# Reading a minibinder's interface with a phasin, mutation by mutation

The target is a phasin family protein from Actinomycetes, or possibly one domain of it. The site is a largely hydrophobic, mostly helical surface that includes tyrosine, glutamate and histidine side chains. The binder, a 74-residue minibinder, meets it mainly through helices 1 and 3.

Target sequence: MADSTSNKSTGGAADKGADKGAFDEAVARGQEVFETTEARIRELNEQIIDAAKKTGSTSLDTYEKALSSILEYETKAAEATQIDFVNAVTKAHVSFVTDMSKAFTDAAREMLK

Starting binder: SFKEFLEMEKRFARLTAKEAGLDDDDAEEFIAKAERIEKKFDPFEAFLLIPLLFIEFLLKIAKKLKKKKKKKNN

Modelled complex:
């Protein structure tokens, strides 16, 4: 495998050392993960909605796990920046999204009764 | 409601850029993408996708903060 050299001379990261390189990689990975994950979420959500009509709350559990994975990724991406402000914003945003998602999933469970 | 969630996300993005001492180019980009998602996807899909957009926005803010660290007073 020749890919071990892929991080050699990590271009733009050279002047600030590994910290800068890890940050730039997190930014690039975030954009690529978003694009890949968006397509996966569209497919997963279509399957979840169809399954919810057939299986009820079990599909909402899967939905909640998917959201939790996204929020965990958000937290880890923010931690990779090593910027306290970004981490603080992330914690508030994760809490807000979590609270709102409970309102949405509770409403969906009511509709499935 | 999801409209209230979306409005709060928009405010959150703008406040984040303002508190970072940055222009709101990245926040407006996030908002535009989130509005497109609202129109194309149902609320459950959008509720998964919008946090992903926010991650992208946060990483752009983080990148700019590392470049613009010297002239901020707050």
């Amino acid at each position: 495998m020749a890919d071990s050299t892929s991080n050699k001379s990590t271009g733009g990261a050279a002047d600030k050392g590994a910290d800068k390189g890890a940050f730039d990689e997190a930014v690039a990975r975030g954009q690529e993960v978003f694009e890949t994950t968006e397509a996966r979420i569209r497919e997963l959500n279509e399957q979840i909605i169809d399954a919810a009509k057939k299986t009820g709350s079990t599909s909402l559990d899967t939905y909640e796990k998917a959201l939790s994975s996204i929020l965990e990724y958000e937290t880890k991406a923010a931690e990779a920046t090593q910027i306290d402000f970004v981490n603080a914003v992330t914690k508030a945003h994760v809490s807000f999204v979590t609270d709102m998602s409970k309102a949405f999933t509770d409403a969906a469970r009511e509709m499935l009764k | 409601s999801f409209k209230e969630f979306l409005e709060m996300e928009k405010r959150f993005a703008r406040l984040t850029a303002k508190e970072a001492g940055l222009d709101d180019d990245d926040a407006e980009e996030f908002i535009a993408k989130a509005e497109r998602i609202e129109k194309k996807f149902d609320p459950f899909e959008a509720f998964l996708l919008i946090p992903l957009l926010f991650i992208e926005f946060l990483l752009k803010i983080a990148k700019k903060l590392k470049k613009k660290k010297k002239k901020k007073n707050n």

Every structure and outcome here comes from a model's prediction, and none from an experiment. Each candidate is built on, and compared with, the current lead, which at first is the starting binder. Mutations are always in the binder.

## E4A+F47V

How does E4A+F47V affect the predicted favourability of binding?

Result: It goes up, and this candidate becomes the current lead.

Position 4, in helix 1, has no lasting target contact before or after. In helix 3, F47 lies against the target's L67, V97, M100, S101 and F104, whereas valine only grazes target Y63, L67 and S101. Removing the ring may relieve crowding, but neither mutation is tested alone, so neither can take the credit.

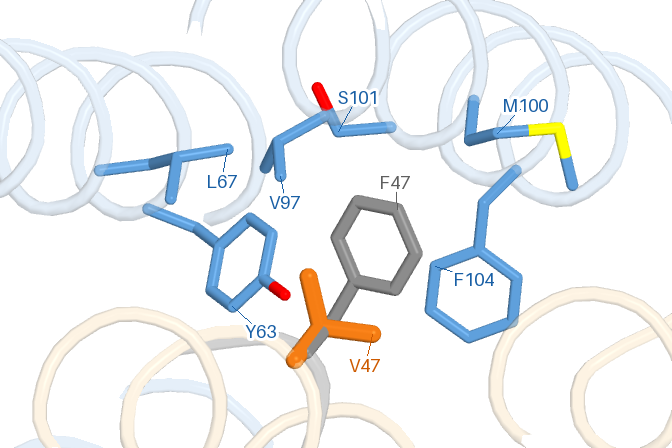
F47V among target Y63, L67, V97, M100, S101 and F104, with the old side chain gray, the new one orange and target residues blue. The close-ups each come from a single predicted structure, whose polar contacts are dashed; the description keeps to bonds found in a majority of the models.

## L48K

For L48K, in which direction does predicted binding move?

Result: Downward; it deteriorates.

Binder L48, in helix 3, nestles among the target's I41, Y63, L67 and I70. Lysine keeps only Y63 and I70, and the binder's hydrogen bonds to target N45 and Y63 disappear. A charged side chain probably suits this greasy patch poorly.

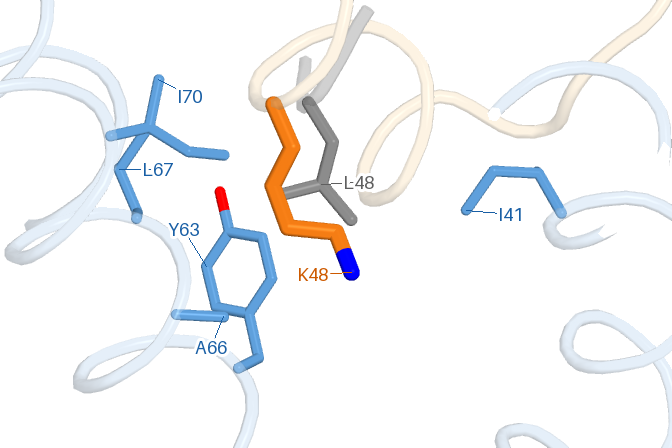
L48K with target I41, Y63, A66, L67 and I70.

## I61V

What verdict would you expect for I61V?

Result: Neutral; predicted binding is flat, so the current lead stands.

Both isoleucine and valine at this helix 3 position merely brush the target's F85, so the missing methyl group probably contributes little.

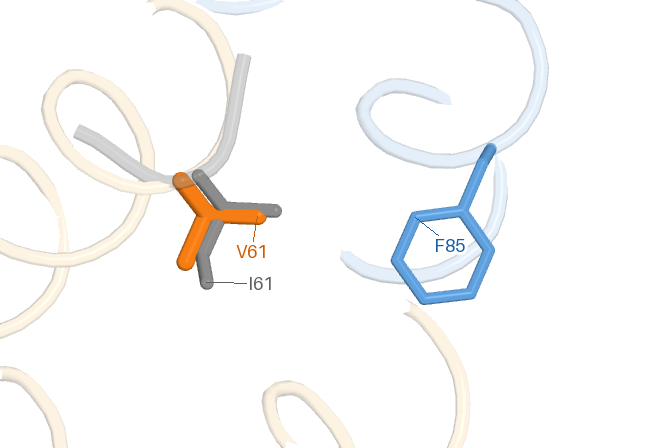
I61V beside target F85.

## F41H+P51Y

What does F41H+P51Y do to the modelled favourability of binding?

Result: It drops sharply.

In a binder loop, F41 rests on the target's R42, which histidine hardly reaches. In helix 3, P51 contacts target V97; tyrosine adds target L67 and H93, while binder F54 loses target V89. The large ring may wedge the helices apart, though the histidine could also be responsible.

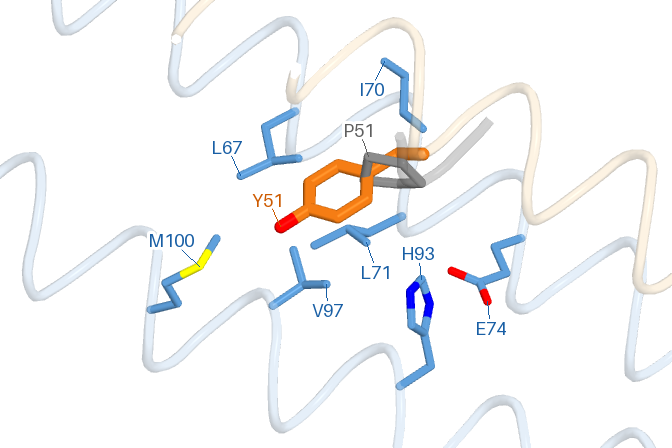
P51Y amid target L67, I70, L71, E74, H93, V97 and M100.

## I61T+K63N

Which way does I61T+K63N shift predicted binding?

Result: Neither way, and the current lead stays.

Both positions are in helix 3. Threonine gives up I61's faint contact with the target's F85, while asparagine touches target F23 as lysine does. As with I61V, position 61 appears tolerant.

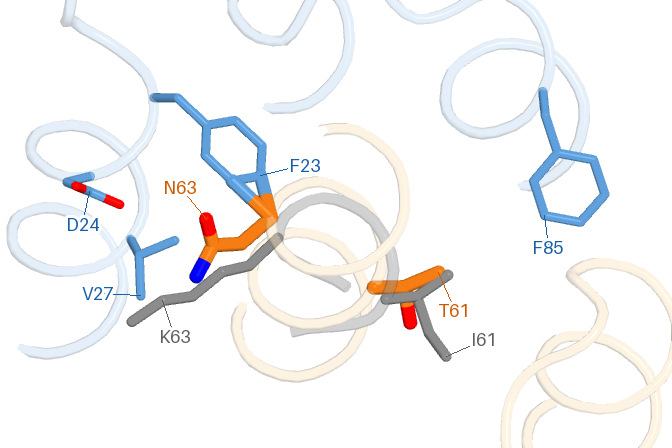
I61T+K63N with target F23, D24, V27 and F85.

## F5Y

How would you judge F5Y for binding the target?

Result: Neutral; computed binding is level, and F5 stays.

Either ring on helix 1 lies against the target's F96 and M100. The added hydroxyl apparently neither helps nor hinders.

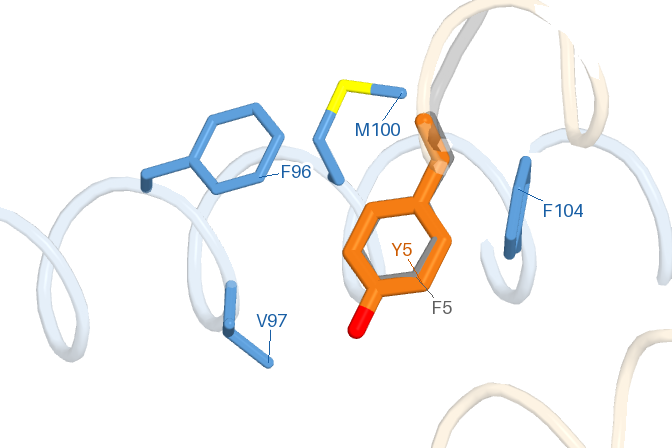
F5Y near target F96, V97, M100 and F104.

## F54M

How is the predicted favourability of binding affected by F54M?

Result: It is essentially unaffected, so F54 stays.

F54, in helix 3, touches the target's V89 and H93; methionine keeps only H93. Elsewhere the binder gains contacts with target A66 and L71 and loses some with A92, V97 and V89. These exchanges may roughly cancel.

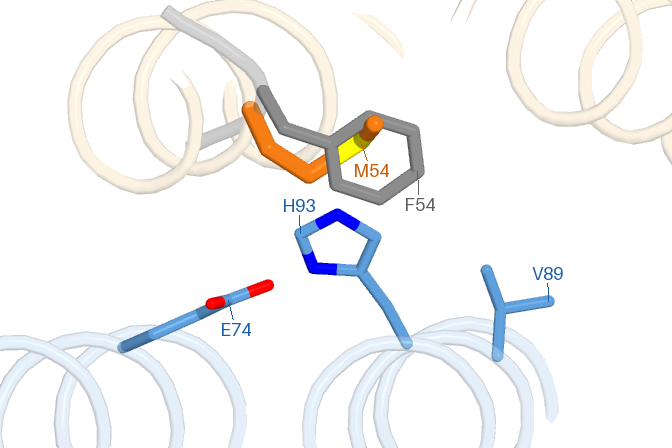
F54M with target E74, V89 and H93.

## I55T

For I55T, what is the direction of any change in modelled binding?

Result: Upward; it improves, and I55T joins the current lead.

Isoleucine and threonine at this helix 3 position both contact the target's Y73 and E74. The new contacts are nearby: binder P51 reaches target L71, and binder L59 reaches target A77. A smaller, more polar side chain may sit more comfortably beside the glutamate and let the helix settle.

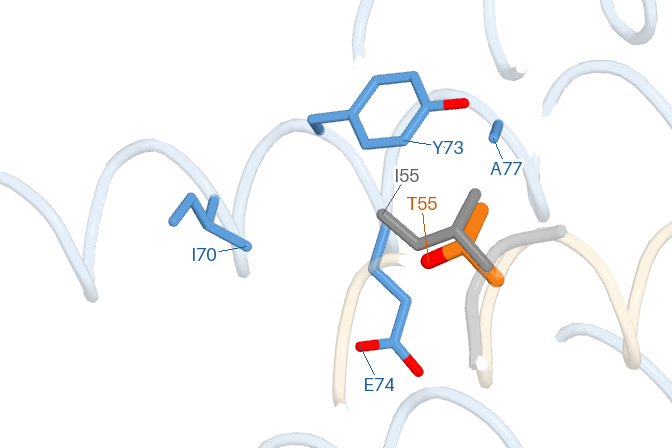
I55T facing target I70, Y73, E74 and A77.

## L49D

What verdict would you give L49D?

Result: Unfavourable; predicted binding goes down.

L49, in helix 3, leans on the target's E38 and I41, but aspartate only skims target N45. Binder F44 also loses its backbone hydrogen bond to target Y63. Giving up hydrophobic contact and placing an acid near E38 are plausible costs that new contacts from binder V47 and L52 do not repay.

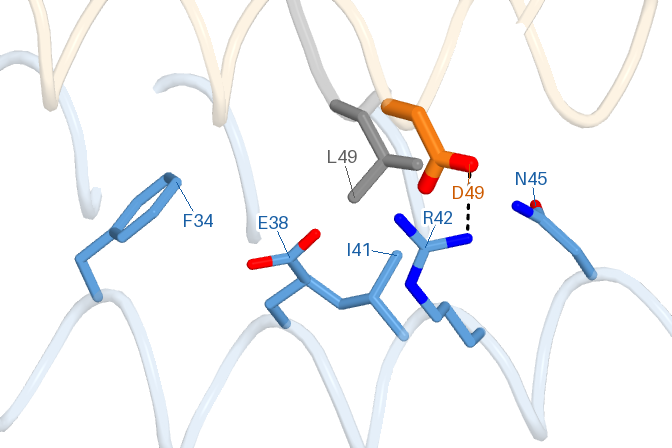
L49D with target F34, E38, I41, R42 and N45.

## L48W

How does the computed favourability of binding respond to L48W?

Result: It falls steeply.

Leucine here contacts the target's I41, Y63, A66, L67 and I70. Tryptophan trades I41 for target L44 and I48, but its wider reach brings no benefit. Together with L48K, this suggests a pocket that needs moderate size as well as hydrophobicity.

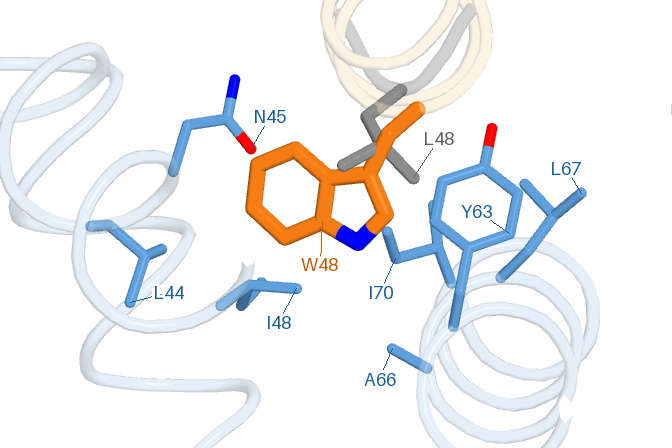
L48W among target L44, N45, I48, Y63, A66, L67 and I70.

## E19R

In which direction does E19R take predicted binding?

Result: There is no real change, and E19 stays.

Glutamate and arginine on helix 1 both lie against the target's F85. Since reversing the charge matters so little, the contact probably relies on the side chain's hydrocarbon stem.

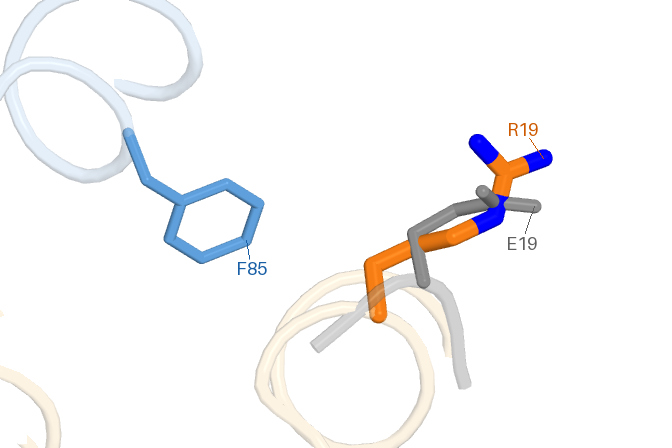
E19R next to target F85.

## E9Q

What is your verdict on E9Q?

Result: Neutral; modelled binding holds steady, and E9 stays.

Like glutamate, glutamine at this helix 1 position touches the target's H93 and hydrogen-bonds to it. The negative charge therefore seems dispensable.

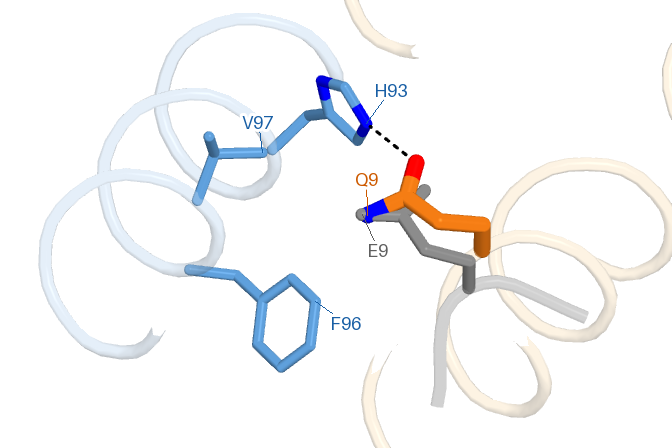
E9Q with target H93, F96 and V97.

## A62L

What happens to the predicted favourability of binding with A62L?

Result: It goes down a long way.

A62, in helix 3, sits against the target's F23 and T81. Leucine meets target A80 instead, and the binder shifts position: its T16 loses target F85 and V89, and its A20 loses F85. There is probably too little room for leucine, so a local enlargement disturbs helix 1 too.

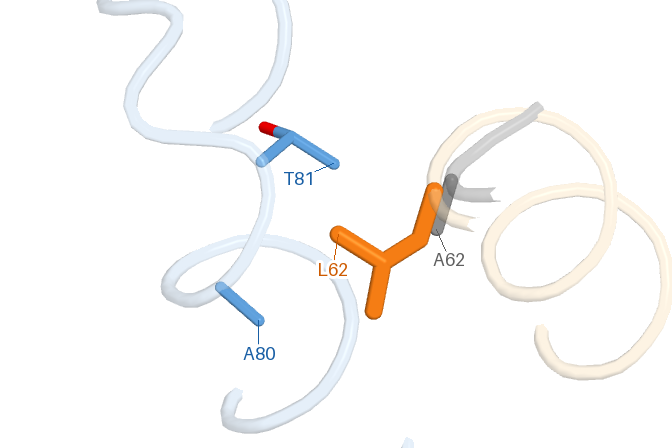
A62L by target A80 and T81, with the old binder laid onto the new pose.

## E19G+L58K

For E19G+L58K, which way does computed binding go?

Result: Downward; it weakens.

Glycine in helix 1 loses most of E19's contact with the target's F85. In helix 3, L58 touches target V89 and T90. Lysine leaves V89, touches V86, and forms a salt bridge with target E74 and a hydrogen bond to T90. These bonds may not repay the lost hydrophobic contact, or glycine may loosen its helix; the two effects cannot be separated.

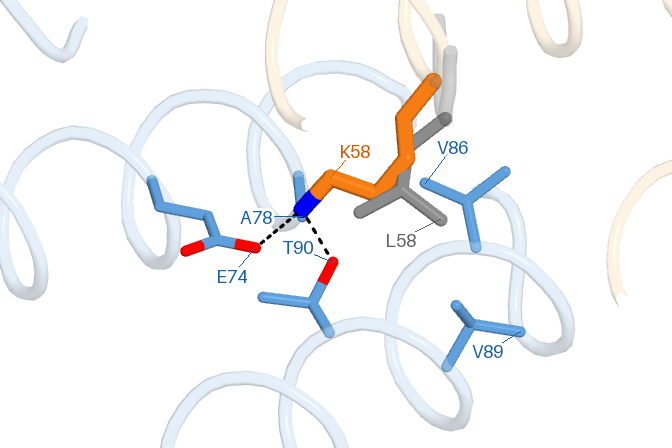
L58K with target E74, A78, V86, V89 and T90.

## P51T

What verdict would you expect for P51T?

Result: Favourable; predicted binding goes up, and P51T joins the current lead.

Proline contacts the target's L71 and V97, while threonine touches target I70 instead. Binder F5 loses target V97, and binder F44 loses its hydrogen bond to target Y63, so the contacts do not explain the gain. Restoring a backbone NH may steady helix 3. Tyrosine would restore it too, but threonine does so without the bulk.

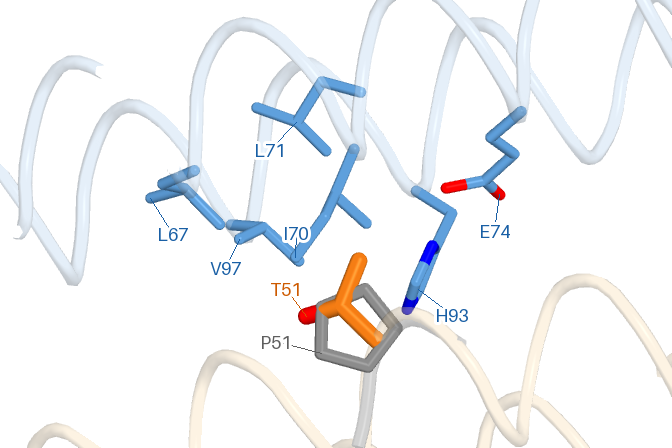
P51T amid target L67, I70, L71, E74, H93 and V97, with the old binder laid onto the new pose.

## S1L

How does S1L alter the modelled favourability of binding?

Result: It drops greatly.

At the binder's N-terminus, serine just grazes the target's F104, whereas leucine lies against target M100, A103 and F104. These added contacts do not account for the decline. One possibility is that serine helps cap the start of helix 1, which leucine cannot do.

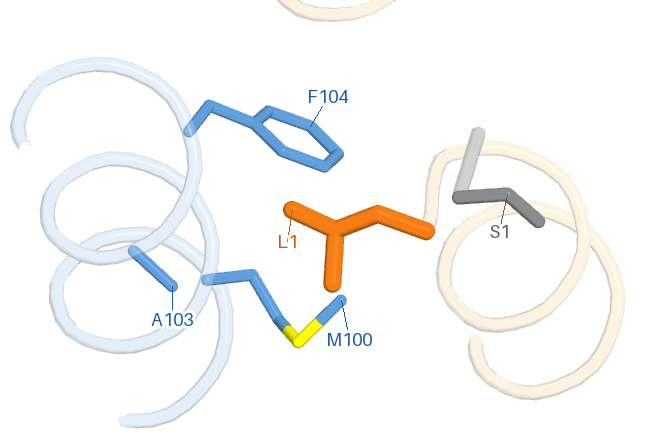
S1L with target M100, A103 and F104, with the old binder laid onto the new pose.

## K66R

Does K66R move predicted binding up or down?

Result: Neither, so K66 stays.

Lysine and arginine in helix 3 both touch the target's T81 and I83 and hydrogen-bond to the T81 backbone. Either long, basic side chain seems able to fill the role.

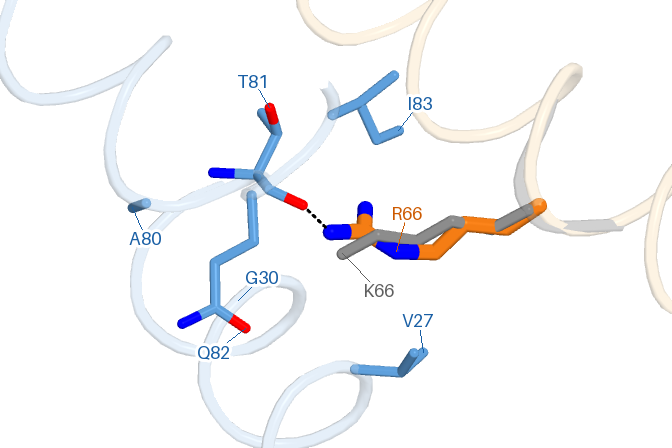
K66R near target V27, G30, A80, T81, Q82 and I83, with the old binder laid onto the new pose.

## What this target wants from a binder

The best design overall carries E4A+F47V+P51T+I55T. It is predicted to bind far better than the starting binder, with a confidently modelled interface.

Final binder: SFKAFLEMEKRFARLTAKEAGLDDDDAEEFIAKAERIEKKFDPFEAVLLITLLFTEFLLKIAKKLKKKKKKKNN

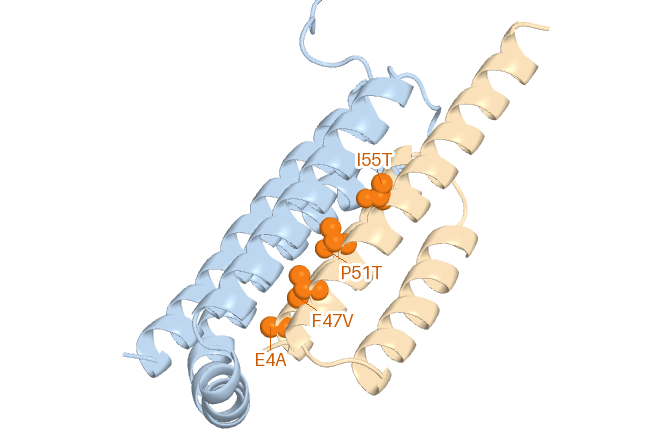
The final complex, with the target pale blue, the binder pale orange and side chains that differ from the start as orange spheres.

The predictions favour a helix 3 with medium-sized hydrophobic anchors and compact residues between them. Binder position 48 suits leucine, facing target Y63, A66, L67 and I70. Threonine suits position 51, against target I70, and position 55, against target Y73 and E74. Position 62, by target T81, suits alanine. Valine at 47 and leucine at 58 are also retained, though the evidence for each comes from paired mutations.

On helix 1, binder F5, M8 and F12 cover target F96, while binder T16, E19 and A20 cover target F85. Position 5 accepts phenylalanine or tyrosine, and position 19 either charge. Glutamate or glutamine at binder position 9 can hydrogen-bond to target H93, as lysine or arginine at 66 can to the target's T81 backbone. Binder positions 54, 61 and 63 tolerate the changes tried.

The predictions disfavour lysine at binder position 48, aspartate at 49, and added bulk at 1, 48, 62 and possibly 51. On this surface, they favour a comfortable fit over simply touching more of the target.